The target is a bacterial oxidoreductase, or possibly just a portion of one. The site is a largely hydrophobic patch of beta strands with an exposed edge, flanked by helical residues that include two glutamates. The binder is a 126-residue nanobody, numbered sequentially rather than by an antibody scheme. Every structure and outcome here is computed, with no experimental measurement behind it.

Target sequence: MSNIQDKVVIITGASSGIGEATAKELASKGAKLVLAARREDRLQKLQAKIEKSGGKAVYKVTLRLSRGRIT

Starting nanobody: QVQLQESGGGLVMTGGSLRLSCAVSGRTDSIHSVAWFRQAPGKEREFVSGMFLYIDLPYSADSVKDRFTISRDKTKNTVYLQMNSLKPEDTAVYYCAAQSASRRRMTTDPDDFDYWGQGTQVTVSS

Folding the sequences together gives this model.
């Protein structure tokens, strides 16, 4: 756990308060993040915050199957 | 202005292999992901495999993840698709596509890709 630099870490529930705090801490230690949650607008804001502080993140919108919906 | 140029397509027997190349030129700092899509006659373009250059993360469609491997050569600004165990169902025009750097979303939707190559034909014969 002491060497997270450049490791890719997936944060599920990333738009939650705990998920956001976890993402920011891991990014500050040099992790590359995949932020996963349902709310794209919240993911976009979090990704932008991480990038502004020098971190690296992308995001994935997680969807549940709903009557054959296609994302 | 980003330009994508595919190469490496051709005719191959079932069970064979091909390696496709996508050379990225122009404002290469303006993109953060490169992906391969394919389109068979009469079908819609479908996602095959992609890589987030920004974090060096590959991702692939379930239908090909055991047979196709995406990689890149940072010194050449080139992304490769190694296609093994090819089947006739893999016959299609293969396109390289890229997302602009302002987009940080993982996606397989072709509408989310801003730049497209001209395509390279892959034909897998029985």
């Amino acid at each position: 756990m002491s060497n997270i630099q450049d490791k890719v870490v997936i944060i599920t529930g990333a738009s939650s308060g705990i998920g956001e705090a976890t993402a920011k801490e891991l990014a500050s230690k040099g992790a590359k993040l995949v932020l996963a949650a349902r709310r794209e607008d919240r993911l976009q804001k979090l990704q932008a915050k991480i990038e502004k502080s020098g971190g690296k993140a992308v995001y994935k919108v997680t969807l549940r199957l709903s009557r054959g919906r296609i994302t | 202005q980003v330009q994508l140029q595919e190469s490496g397509g051709g005719l191959v027997m079932t069970g064979g292999s091909l390696r496709l190349s996508c050379a990225v030129s122009g404002r290469t700092d303006s993109i953060h992901s490169v992906a391969w899509f394919r389109q068979a006659p009469g079908k819609e373009r479908e996602f095959v495999s992609g890589m987030f250059l920004y974090i060096d993360l590959p991702y692939s469609a379930d239908s090909v993840k055991d047979r196709f491997t995406i990689s890149r050569d940072k010194t050449k600004n080139t992304v490769y698709l190694q296609m093994n165990s090819l089947k006739p169902e893999d016959t299609a025009v293969y396109y390289c596509a890229a997302q602009s750097a302002s987009r940080r979303r993982m996606t397989t939707d072709p509408d989310d890709f801003d730049y497209w190559g001209q395509g390279t034909q892959v034909t897998v014969s029985s």

In the starting model, our first baseline, the binder's CDR2 residues Phe52, Tyr54 and Ile55 gather around target Val58. In CDR3, Arg104 and Met106 make backbone hydrogen bonds with target Tyr59, while Arg104 and Arg105 form salt bridges with target Glu51 and Glu40, respectively.

Does I55V/R104Q leave binding intact? No, it is predicted to impair binding, and the candidate has no reliable pose. Valine shortens a side chain that lay against target Lys32 and Val58, and glutamine removes the charge that paired with target Glu51. Either could be responsible.

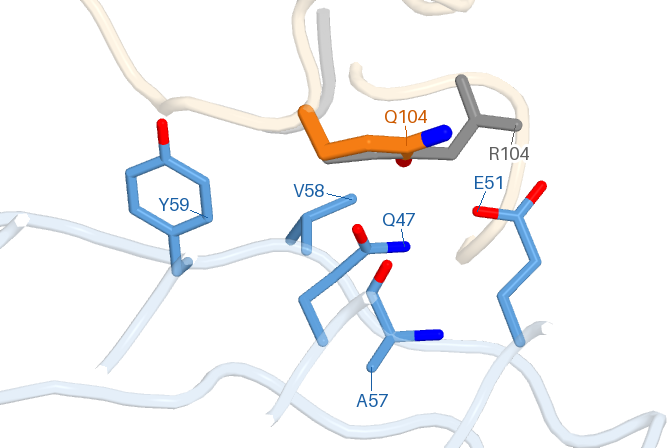
R104Q beside target Gln47, Glu51 and Tyr59, with the old side chain gray, the new one orange and target residues blue. Dashes in these pictures mark polar contacts in a single prediction; a bond that most other predictions lack is treated as absent in the text.

How does Y54D/M106I compare with the baseline? Its predicted affinity falls short, with no dependable placement. Aspartate replaces a ring that covered target Lys56, Ala57 and Val58. Isoleucine puts a stiff branch where flexible methionine lay against target Val58 and Lys60.

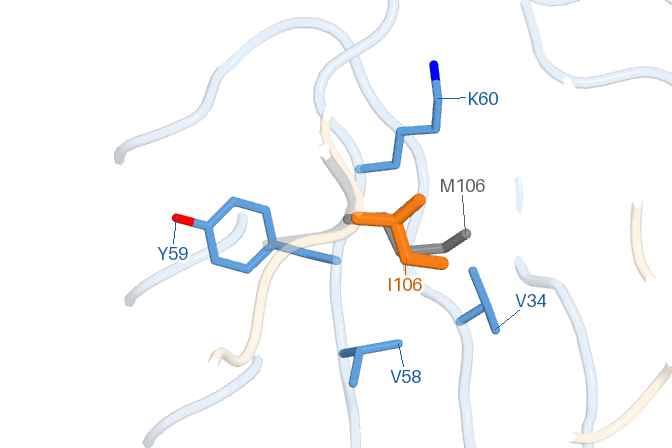
M106I near target Val58, Tyr59 and Lys60.

What happens to affinity when R105W/M106F is introduced? Predicted affinity falls, and the pose becomes uncertain. Tryptophan cannot keep the salt bridge to target Glu40, and two neighboring aromatics may be too bulky for the strand edge.

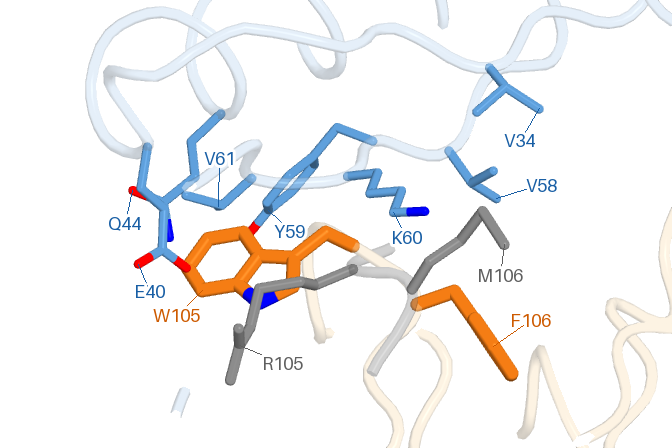
R105W/M106F laid onto the baseline pose, near target Glu40, Tyr59 and Lys60.

Is M106I/P110A a gain-of-affinity change? No, it reduces predicted affinity and yields no trustworthy complex. Binder Pro110 had no steady target contact, so suspicion falls on losing Met106, although the proline may help shape CDR3.

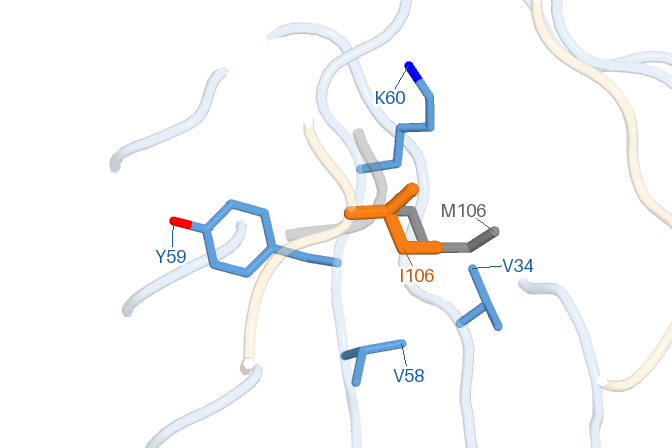
M106I among target Val34, Val58, Tyr59 and Lys60.

How is binding affected by F52W/Y54Q/M106W? Negatively, in the prediction, with no convincing pose. All three original side chains touched target Val58. Enlarging two and making the third nonaromatic plausibly spoils the fit around it.

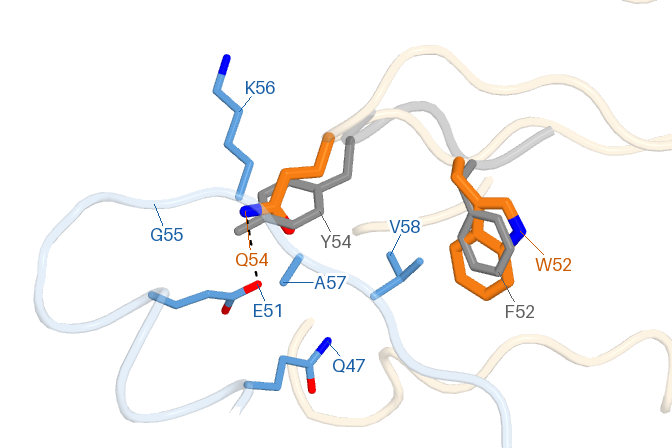
Y54Q and F52W near target Lys56, Ala57 and Val58.

Should F52D/R105T be considered a downgrade? Yes, a predicted downgrade, and its placement is unresolved. Aspartate brings charge to the hydrophobic contact with target Val58, while threonine lacks the reach and charge to pair with target Glu40.

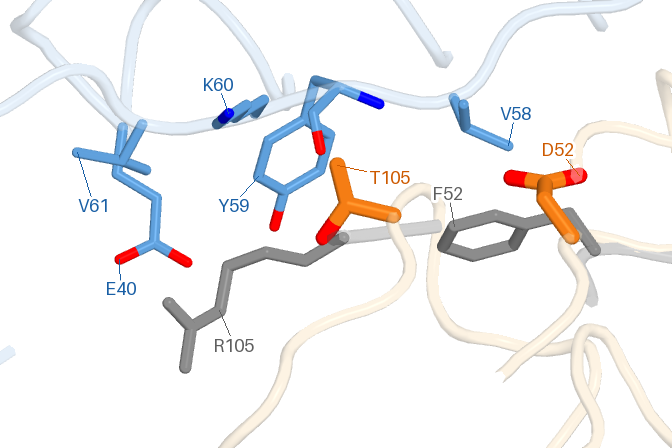
R105T and F52D laid onto the baseline pose, near target Glu40, Val58 and Tyr59.

Does binding survive Y54I/I55N? It is predicted to weaken, and no clear pose emerges. The binder gives up the tyrosine that hydrogen-bonded to target Gly55's backbone, and polar asparagine probably suits target Val58 less well than isoleucine did.

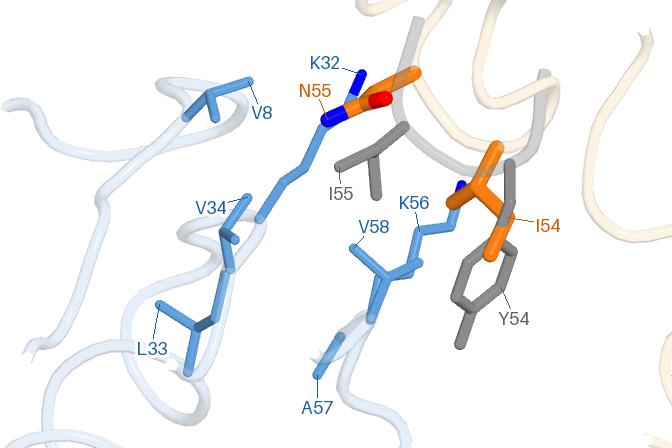
Y54I/I55N laid onto the baseline pose, near target Lys32, Lys56 and Val58.

Where does F52Y/I55L/R104H stand against the baseline? It matches it closely in predicted affinity, and the baseline stays. Tyr52 loses hold of target Val58, but Leu55 adds a backbone hydrogen bond to target Lys32, and binder His32 and Leu57 pick up target Val58 and Val8. His104 trades the salt bridge for a hydrogen bond to target Gln47, keeping its backbone bond to target Tyr59. That salt bridge seems dispensable, at least in this combination.

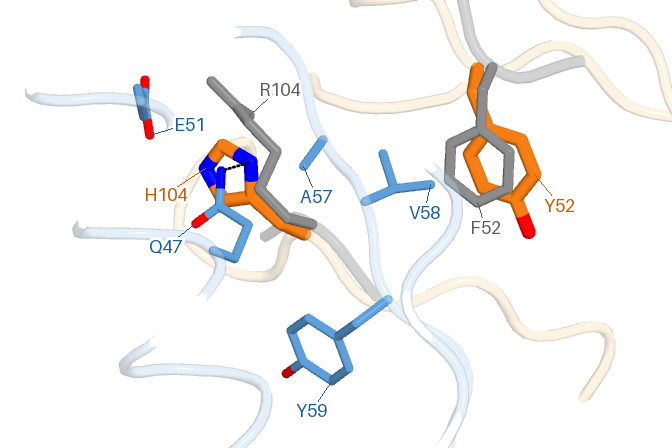
R104H and F52Y near target Gln47, Glu51, Val58 and Tyr59.

What does H32N/R105K do to affinity? Predicted affinity rises sharply, and this candidate becomes the baseline. Lys105 keeps both the salt bridge to target Glu40 and the packing on target Tyr59, while binder position 32, in CDR1, has no steady contact before or after. CDR2 shifts: Ile55 exchanges packing on target Lys32 and Val58 for a backbone hydrogen bond to Lys32 and contact with Lys56, and Leu57 reaches target Val8. These changes do not clearly explain so large a gain, and neither mutation can claim it alone.

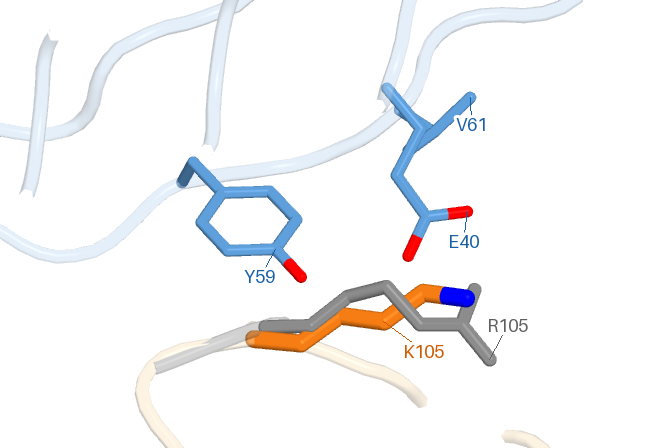
R105K beside target Glu40, Tyr59 and Val61.

Does Y54W/D56E bring a gain in affinity? Yes, predicted affinity improves, and both mutations carry forward. Tyr54 touched target Val58 and hydrogen-bonded to target Ala57's backbone, whereas Trp54 rests against Glu51 on the target's helix. Asp56 only grazed target Lys32, but Glu56 makes a backbone hydrogen bond with it. The broader ring, the new bond or both may help.

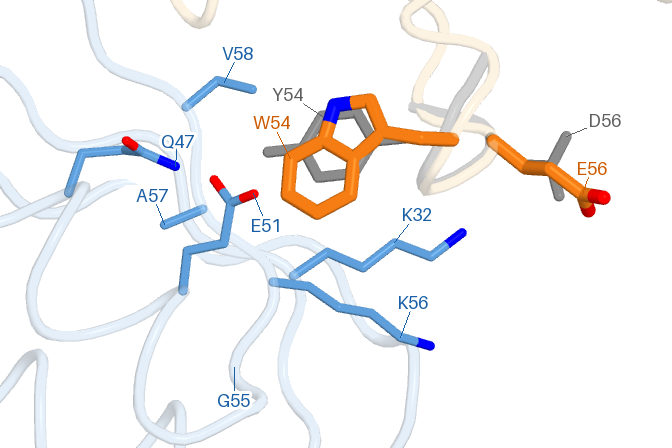
Y54W/D56E among target Lys32, Glu51, Ala57 and Val58.

How does binding respond to S33A/L57Y? Very negatively, by prediction. Binder position 33 stays out of steady contact, and Tyr57 extends leucine's packing on target Val8 to Val34. Trp54 and Ile55 gain contacts too, but Glu56 loses its bond to target Lys32, Arg104 its packing on target Tyr59, and Met106 its packing on target Val58. Added contact in one place may come at the expense of another.

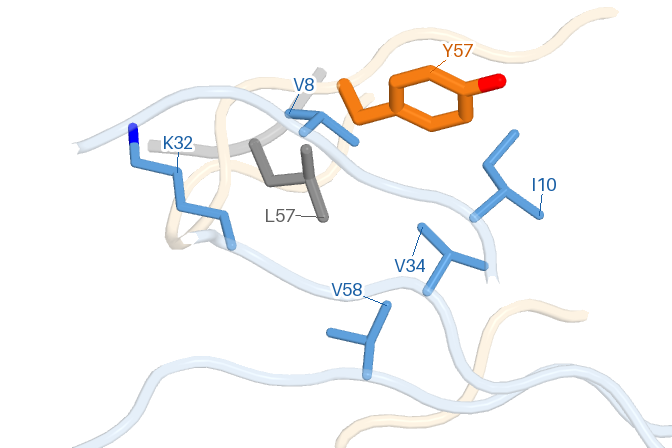
L57Y beside target Val8, Ile10 and Val34.

Is W54V/R104Y a step down from the baseline? Yes, a large predicted downgrade. Little Val54 touches target Lys56 instead of Glu51. Tyr104 keeps the backbone bond to target Tyr59 but offers target Glu51 a neutral hydrogen bond in place of a salt bridge. Meanwhile Glu56 swaps its backbone bond to target Lys32 for a salt bridge, and Met106 leaves target Val58. Changing both partners of Glu51 at once may be the cost.

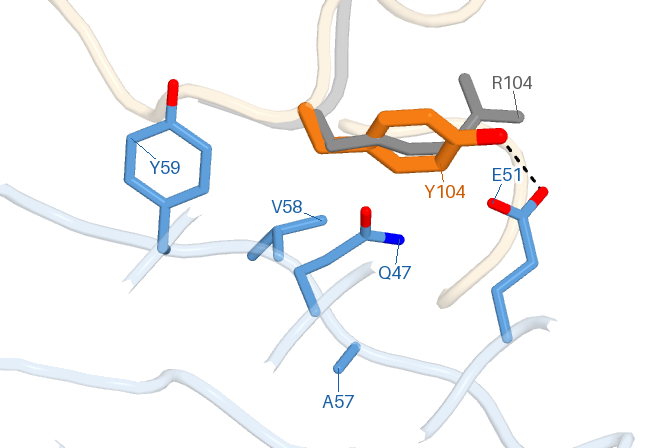
R104Y beside target Gln47, Glu51 and Tyr59.

Does I55V/K105E leave binding intact? No, it severely impairs predicted binding, leaving no credible pose. Glutamate puts a negative charge where lysine paired with target Glu40, so repulsion is likely. Trimming Ile55, which touched target Lys56, may contribute.

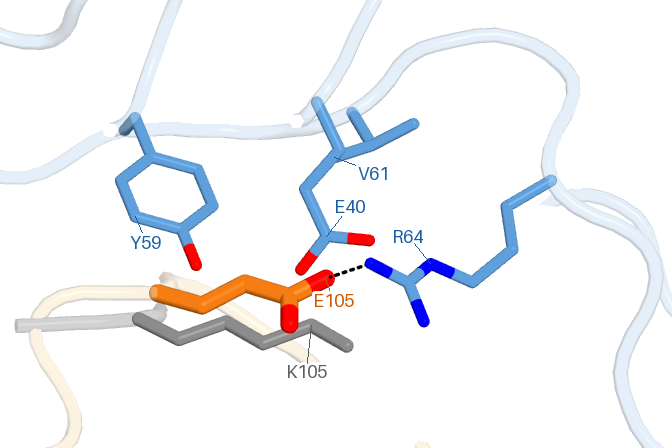
K105E near target Glu40, Tyr59 and Arg64.

How does S33A/F52L/L57Y measure up? It outperforms the baseline in predicted affinity and replaces it. Only F52L separates it from the unsuccessful S33A/L57Y candidate, so leucine makes the difference in this setting. Leu52 still touches target Val58, Tyr57 touches target Val8, and Ala33 has no steady contact. Trp54 gains a hydrogen bond to target Ala57's backbone and Ile55 gains packing on target Lys32 and Ala57, although the backbone bonds to Lys32 and Arg104's packing on target Tyr59 go. Perhaps the smaller leucine gives CDR2 room to settle.

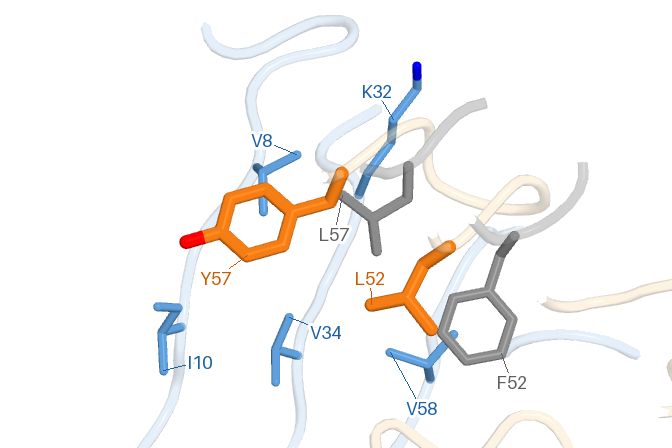
L57Y and F52L near target Val8, Val34 and Val58.

What happens to affinity with Y57N/R103E? Predicted affinity falls steeply, and the binder docks differently. Asn57 abandons target Val8 for target Leu26 and Lys29. Position 103, which only brushed target Tyr59 as arginine, meets target Ile10 as glutamate. Losing the hydrophobic contact or reversing a charge could each unsettle the earlier pose.

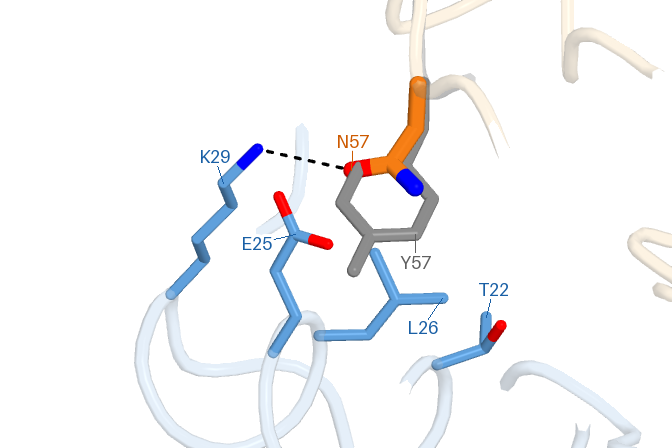
Y57N near target Glu25, Leu26 and Lys29, with the baseline binder laid onto the candidate's pose.

Is I55F/Y57R a gain-of-affinity change? No, it reduces predicted affinity. Phe55 spreads onto target Val8 and Leu33, and Arg57 still touches Val8. But Leu52 loses target Val58, Trp54 loses its bond to target Ala57, and Glu56 loses its baseline salt bridge to target Lys32. The larger ring may displace its neighbors, or arginine may sit poorly near that lysine.

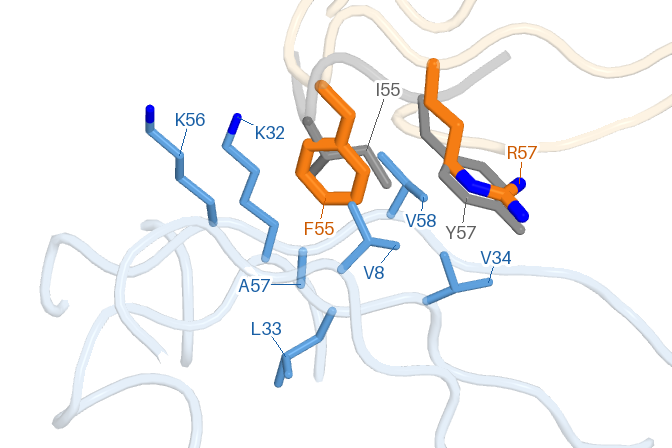
I55F/Y57R among target Val8, Lys32, Leu33 and Val58.

How is binding affected by R103I/R104Y? It is predicted to suffer badly, with no well-defined pose. Two positive charges disappear, including the partner of target Glu51. Tyr104 again accompanies a large drop, though never as the sole mutation.

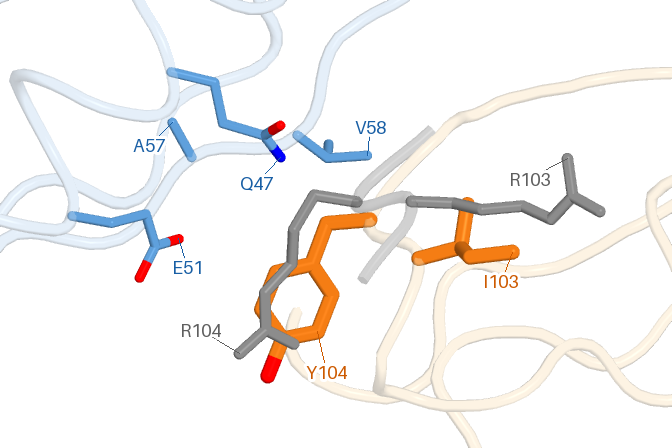
R104Y and R103I near target Gln47, Glu51 and Val58.

The best design overall carries H32N/S33A/F52L/Y54W/D56E/L57Y/R105K. It has a confidently modelled interface and is predicted to bind far better than the start.

Final sequence: QVQLQESGGGLVMTGGSLRLSCAVSGRTDSINAVAWFRQAPGKEREFVSGMLLWIEYPYSADSVKDRFTISRDKTKNTVYLQMNSLKPEDTAVYYCAAQSASRRKMTTDPDDFDYWGQGTQVTVSS

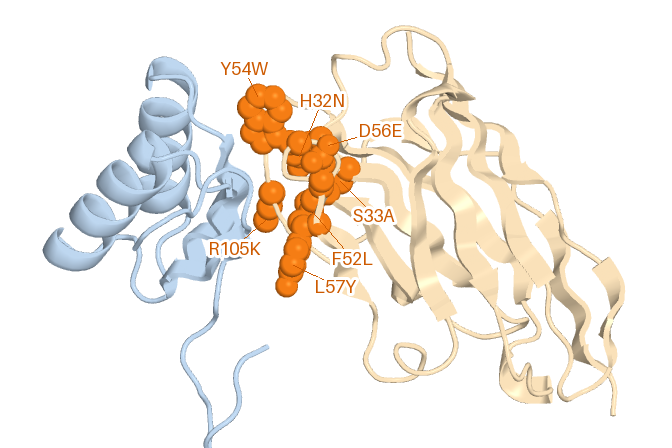
The final complex, with the target pale blue, the binder pale orange and side chains that differ from the start as orange spheres.

So what does this target want? The predictions favor a CDR3 whose positions 104 and 106 make backbone hydrogen bonds with target Tyr59. They favor a positive residue at 105 facing target Glu40, with lysine in the best design, and flexible methionine at 106 against target Val34 and Lys60. Arginine at 104 pairs with target Glu51, though histidine is tolerated in one combination.

In CDR2, they favor moderate aliphatic side chains at 52 and 55 around target Val58, and a large aromatic at 54 between target Glu51 and Lys56. Glutamate at 56 meets target Lys32, and a hydrophobic residue at 57 covers target Val8, with tyrosine succeeding only alongside Leu52.

They disfavor candidates that remove or reverse the charge at 105, put branched or aromatic residues at 106, place tyrosine at 104, or give up the ring at 54. These mutations all come in combinations, so the blame on any one remains an inference.